The target is an archaeal nicotinamide-nucleotide adenylyltransferase.

Target sequence: MKKTGDDILKKVGLYVGRFQPFHLGHLFAVKYALKRVDELIIVIGSSQKSHEPRHPFTTGERITMIVRSLEEEKIPRSSYLIVPVPDTEVHPTWVSLVEFMCPKFNIVFSNDPLTIRLMEESGYKVIQVPLKNREFLSGTEIRRRILKDLDWQSYVPAAVRDFIMEIDGCERIKVISKNND

Starting minibinder sequence: DLVEELLEEIMGLSDDDDEDAEFMKEFMEVIMRRGDSQNNEGPEDVLVKMAKDFLEFLKEKKEEEE

Predicted complex (target, then binder):
């Protein structure tokens, strides 16, 4: 009779993004990671920022976008954890802050060169997600499309589209951009 | 259909056991189910861009194995 459970360590992944807003590239990465781990820690970076051109949404709003999108995709709530992490003034301390605020994790998923280097220097295996061209699927491009009244809705999950419309998020982005230019 | 042509190219460059290629196909099917949206650009443009990006990934992966 074979022993089970105790001989198999739980795989815990980590995926970092700003999610301004959560978009299809982020959804792709989350689903990709969940195929390879038992549980995923989704870190919301720059958690202290909101209501500015590059960071229009609060952490609570970004959490809402993620949770509703993953529910829409039938991803069990028990398979992921969302952890806000603020910026640090010194890049090398950022990984320590992530480790302090998060449960233990084993594998990092990222295509961001700085995140990759910092995590590898800290001894983590980093898996790159196979969606490399970020220009058309980036927060910057989606916010630009909102500012220009172009199609942004096709680039985000339906839950994110609906939530942004619910909170009048497009108007917020336009107002913030005008006031900060 | 350009999306179908790109998917065929992806599957042709990958083995039947290539988990990344199968994942991309499944994900694109999720986007296609949203194809009745009210916007003018629709999901075909996003699908084409994603497929082309993934093809570049496969070609780079194959070159590294050389």
């Amino acid at each position: 009779m074979k022993k089970t459970g105790d001989d198999i360590l739980k795989k815990v992944g980590l995926y970092v993004g700003r999610f301004q807003p959560f978009h299809l590239g982020h959804l792709f990465a989350v689903k990709y990671a969940l195929k390879r781990v038992d549980e995923l820690i989704i870190v919301i970076g720059s958690s202290q920022k909101s209501h500015e051109p590059r960071h229009p949404f609060t952490t609570g709003e970004r959490i809402t976008m993620i949770v509703r999108s993953l529910e829409e995709e039938k991803i069990p709530r028990s398979s992921y954890l969302i952890v806000p992490v603020p910026d640090t003034e010194v890049h090398p301390t950022w990984v320590s802050l992530v480790e302090f605020m998060c449960p233990k994790f084993n594998i990092v998923f990222s295509n961001d060169p700085l995140t990759i280097r910092l995590m590898e220097e800290s001894g983590y295996k980093v898996i790159q997600v196979p969606l490399k061209n970020r220009e058309f699927l980036s927060g910057t491009e989606i916010r630009r499309r909102i500012l220009k009244d172009l199609d942004w809705q096709s680039y985000v999950p339906a839950a994110v589209r609906d939530f942004i419309m619910e909170i009048d998020g497009c108007e917020r982005i336009k107002v913030i951009s005008k006031n900060n230019d | 259909d350009l999306v179908e042509e790109l998917l065929e190219e992806i599957m042709g460059l990958s083995d039947d056991d290539d988990e990344d290629a199968e994942f991309m196909k499944e994900f694109m099917e999720v986007i296609m189910r949203r194809g009745d949206s009210q916007n003018n650009e629709g999901p075909e443009d996003v699908l084409v861009k994603m497929a082309k990006d993934f093809l570049e990934f496969l070609k780079e992966k194959k070159e590294e194995e050389e």

Every structure and binding outcome described here is a computer prediction, and none has been measured.

Q: What happens in round 1, when F57→Q is made in the binder's third helix?

A: The variant is predicted to bind more tightly and becomes the running best. Glutamine rests against target P130 and K132, just as phenylalanine did, while binder E60 loses its salt bridge to K132. A polar amide may suit this stretch of target loop better than an aromatic ring, though the contacts alone do not explain the gain.

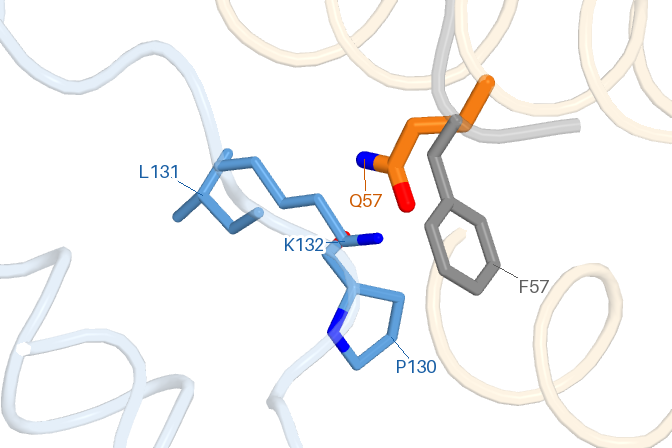
F57→Q beside target P130, L131 and K132, with the old side chain gray, the new one orange and target residues blue. The close-ups each come from a single predicted structure, whose polar contacts are dashed; the discussion ignores those that don't recur across predictions.

Q: Round 2 tries N40→D, at the start of the third helix. Does the added charge matter?

A: Predicted binding is about the same, so N40 stays. Neither side chain keeps a steady contact with the target. Elsewhere, binder D53 stops touching target L131, at no evident cost.

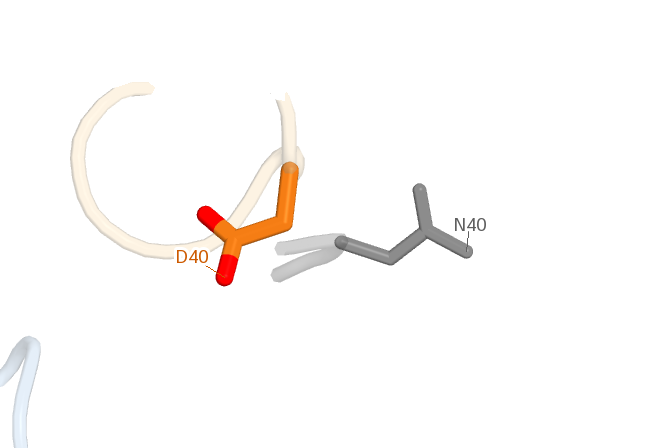
N40→D, with no target residue near enough to draw.

Q: How does the binder fare with F27→Y, M50→Y and F54→L together in round 3?

A: It is predicted to bind far more weakly, and the substitutions are dropped. In the running best, the second helix lays F27 against target L27, F28 and K31. From the third helix, M50 meets target L131 and F136, and F54 meets P130. The variant has no reliable placement on the target. New hydroxyl groups or altered shapes could disturb this largely nonpolar packing, but no single substitution can be blamed.

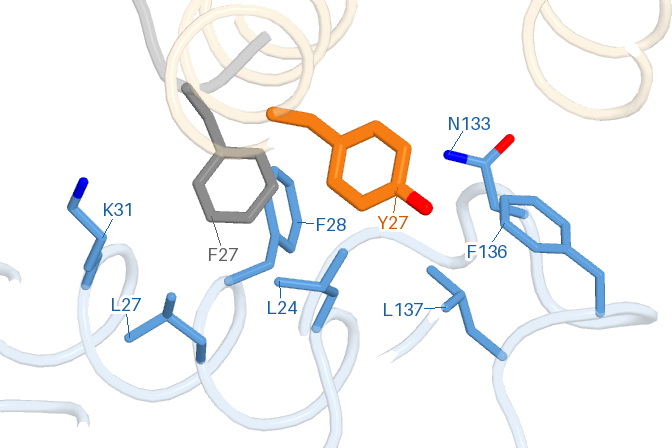
F27→Y, with target residues including L24, L27, F28 and K31.

Q: Round 4 reverses a charge in the second helix with D20→K. What follows?

A: Much weaker binding is predicted, and D20 is retained. The aspartate hydrogen-bonds to target Y32 and sits against both that residue and P130. With lysine, the binder's position becomes uncertain. A long, positive side chain cannot accept a hydrogen bond as a carboxylate does, which may be why it fits poorly here.

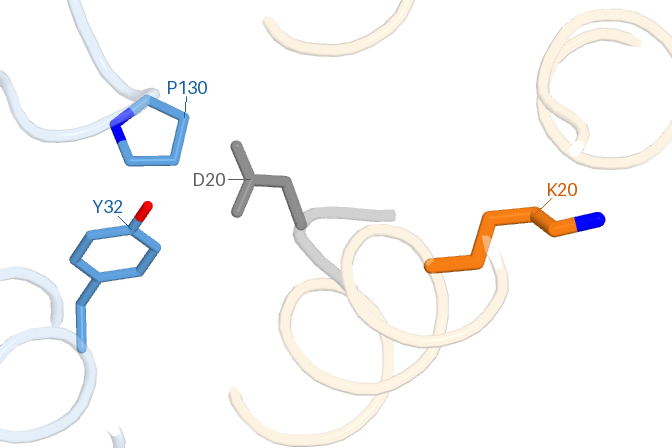
D20→K near target Y32 and P130, with the variant overlaid on the earlier pose.

Q: What does E41→P do in round 5?

A: It leaves predicted binding essentially unchanged and is not kept. Neither residue holds on to the target at this point. Proline often disrupts helices, but its place near the beginning of the third helix probably makes it tolerable.

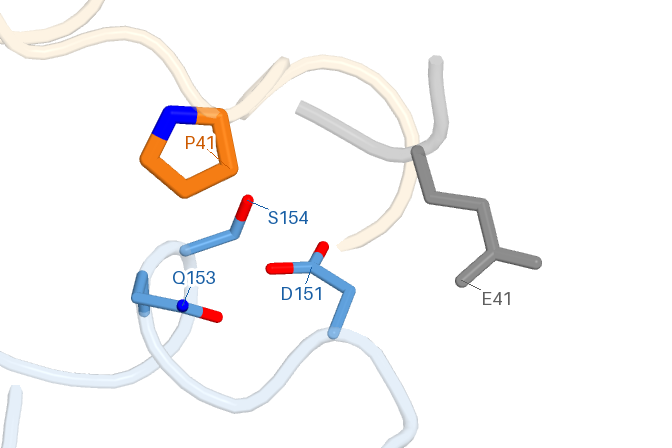
E41→P near target D151, Q153 and S154, with the old binder overlaid on the new pose.

Q: Round 6 combines M24→F in the second helix with K49→R in the third. How does the pair do?

A: The pair is predicted to bind more tightly, and both enter the running best. Binder F24 takes over methionine's contact with target F28, now ring against ring. R49, like the lysine, lies against target F136 and near the like charge of R145, but adds a hydrogen bond to Y155. Meanwhile, binder D45 loses its own bond to Y155, E26 its salt bridge to target K35, and M50 its contact with target L131. Either substitution, or both, could supply the gain.

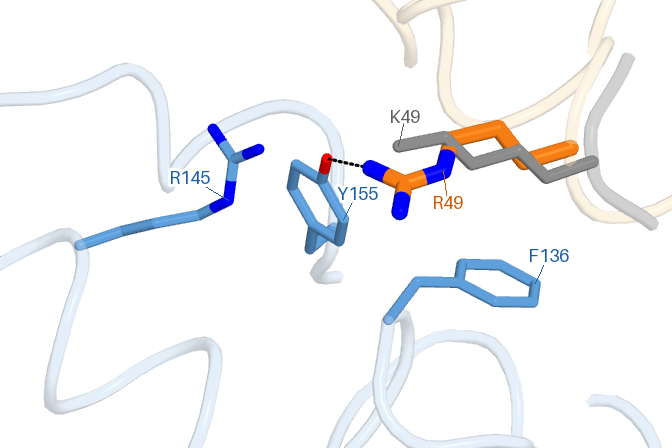
K49→R among target F136, R145 and Y155.

Q: And R33→A, D36→E and E65→A in round 7?

A: This variant is expected to bind much more weakly and is set aside. Binder R33 and E65 have no lasting target contacts, nor do their replacements. D36 sits near the like charge of target E72, which E36 avoids, and binder D53 gains a hydrogen bond to the backbone of target N133. These contacts do not account for the loss.

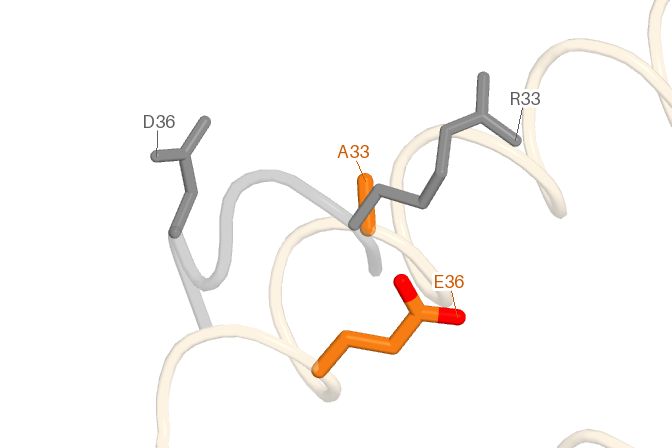
D36→E and R33→A, with no target residue close enough to show.

Q: Round 8 makes D53→N and L58→V, both in the third helix. What is the result?

A: The prediction is for far weaker binding, so the running best stands. There, D53 forms a salt bridge with target R134 and leans on F136, while L58 has no steady target contact. The variant finds no dependable pose. Asparagine gives up the charge and valine is less suited to a helix than leucine, but this round cannot separate their effects.

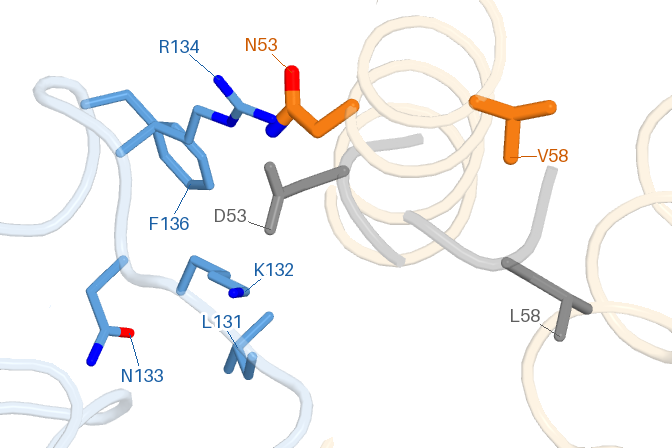
D53→N and L58→V with target L131, K132, N133, R134 and F136, the variant overlaid on the earlier pose.

Q: What comes of G12→S, P43→W and D53→N in round 9?

A: Tighter binding is predicted, and all three are carried forward. Position 12, in the first helix, stays clear of the target. Where P43 made no steady contact, W43 settles against target L24 and S154, and its backbone hydrogen-bonds to S154. N53 trades the R134 salt bridge for hydrogen bonds to the backbone of target K132 and N133, still touching F136.

The new tryptophan surface is a plausible source of the gain, although it is not tested alone. Since N53 is accommodated here, suspicion in round 8 shifts toward L58→V or that particular pairing.

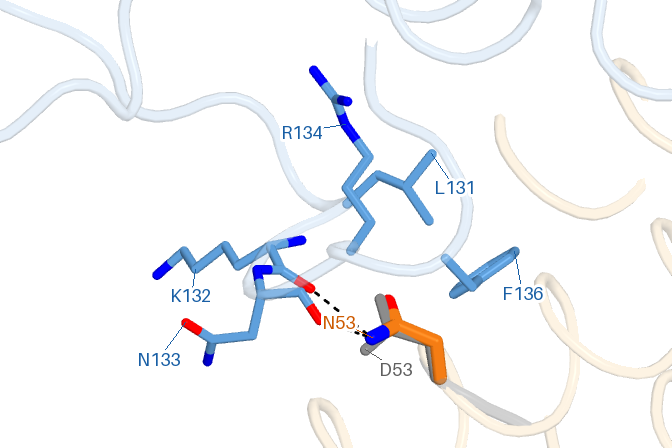
D53→N beside target L131, K132, N133, R134 and F136.

Q: Round 10 adds a side chain next door to W43, with G42→Q. What is the effect?

A: The binder is predicted to bind more weakly, and glycine stays. G42 only grazes target D151 and S154. Glutamine rests on D151, but the backbone hydrogen bond from binder W43 to S154 disappears. The extra bulk may nudge this end of the helix out of place.

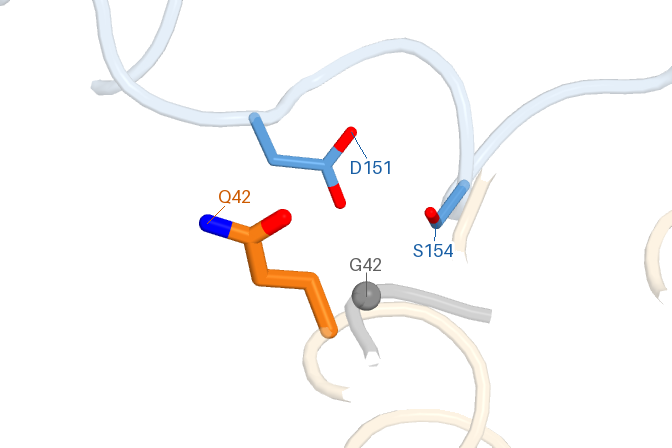
G42→Q next to target D151 and S154.

Q: Where do D15→P, R49→L and Q57→K lead in round 11?

A: They lead to much weaker predicted binding and are discarded. Position 15, in a binder loop, has no steady target contact either way. In the running best, R49 lies on target F136, and Q57 hydrogen-bonds to the backbone of target P130 and K132. The variant adopts a different pose, with L49 on target L24 and K57 in a salt bridge with target D151. These new contacts apparently do not make up for the original arrangement, though the responsible substitution is unknown.

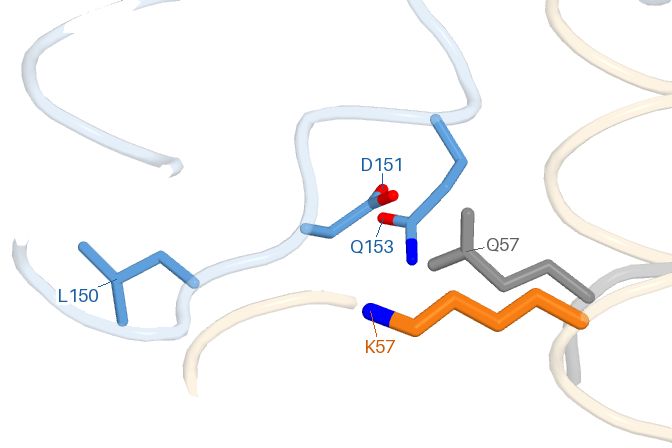
Q57→K near target L150, D151 and Q153, with the old binder overlaid on the new pose.

Q: Round 12 makes F24→V alone. How does the smaller side chain compare?

A: With valine, the design is predicted to bind more weakly, so F24 remains. Both touch target F28, but valine offers less surface and is less comfortable in a helix. Binder W43 loses its hydrogen bond to target S154, and Q57 swaps its bond to target P130 for one to L131. Binder D45 regains target Y155, and N53 touches L131. The larger ring seems to seat the whole interface better.

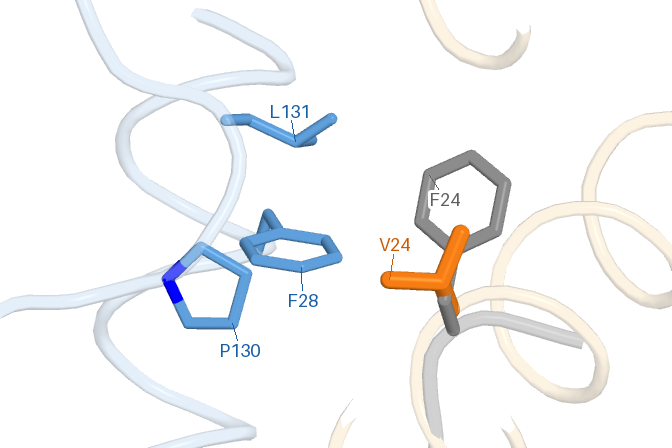
F24→V with target F28, P130 and L131.

Q: What about E66→Q, at the binder's C-terminus, in round 13?

A: There is no real change in predicted binding, and E66 is kept. Neither residue engages the target steadily, so this charge appears to matter little.

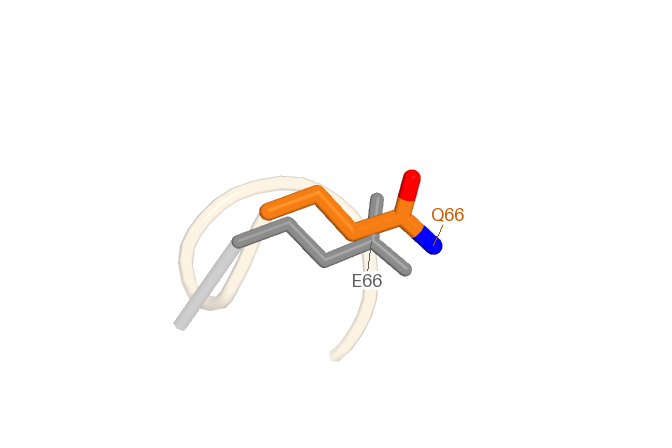
E66→Q, with no target residue within drawing range.

Q: Round 14 makes the same exchange in the first helix, E4→Q. What does it do there?

A: Predicted binding holds about level, and the running best is unchanged. Position 4 lies away from the interface with either side chain.

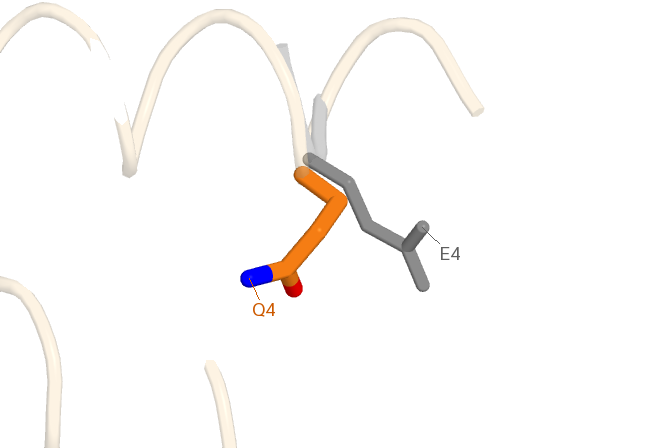
E4→Q, with no target residue nearby to display.

Q: What happens with F27→A, Q38→Y and Q57→F in round 15?

A: The variant is predicted to bind far more weakly and is not adopted. Alanine removes the ring that rests on target L27, F28 and K31. Tyrosine replaces a loop glutamine that hydrogen-bonds to target R161, and phenylalanine lacks the amide with which Q57 holds the target's backbone. No trustworthy pose emerges. Binder F27 also changes in round 3, which makes it a suspect, but it is never substituted alone.

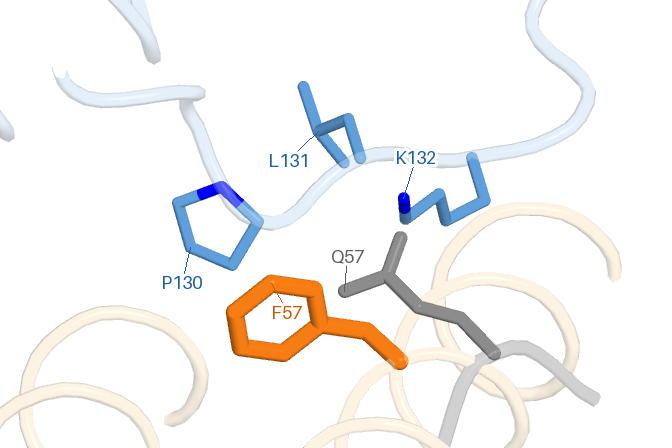
Q57→F beside target P130, L131 and K132.

The best design overall is the one from round 9, carrying G12→S, M24→F, P43→W, K49→R, D53→N and F57→Q. It is predicted to bind far more tightly than the starting design, with a confidently modelled interface.

Final sequence: DLVEELLEEIMSLSDDDDEDAEFFKEFMEVIMRRGDSQNNEGWEDVLVRMAKNFLEQLKEKKEEEE

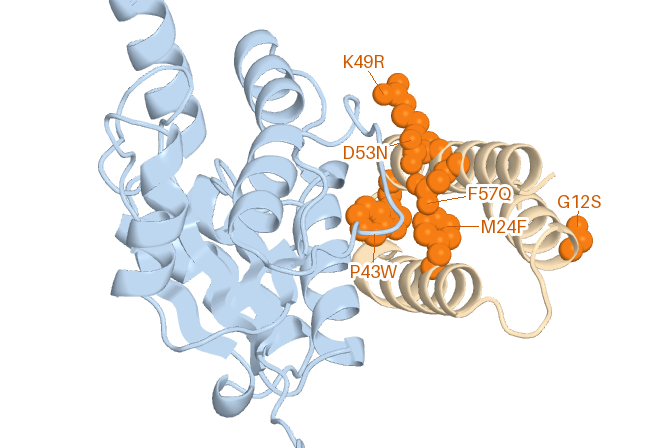
The final complex, with the target pale blue, the binder pale orange and side chains that differ from the start as orange spheres.

What does this target want from a binder? On the second helix, the predictions favor aromatic side chains at 23, 24 and 27, gathered around target F28, and an aspartate at 20 for target Y32 and R36. Binder R34 pairs with target E73, and Q38 reaches target R161.

On the third helix, the favored design sets W43 against target L24 and S154, with room left by G42. Nonpolar V46, M50 and F54 cover target Y155, F136, L137 and P130, and R49 also lies on F136. Amides at 53 and 57 hydrogen-bond to the backbone of the target's loop from P130 to N133.

The predictions argue against lysine at 20, valine at 24 and glutamine at 42. Less certainly, because those substitutions come in groups, they discourage replacing F27, R49 or L58. Removing charge at 4 or 66 offers no predicted gain, yet round 7 shows that positions with little target contact are not always free to change.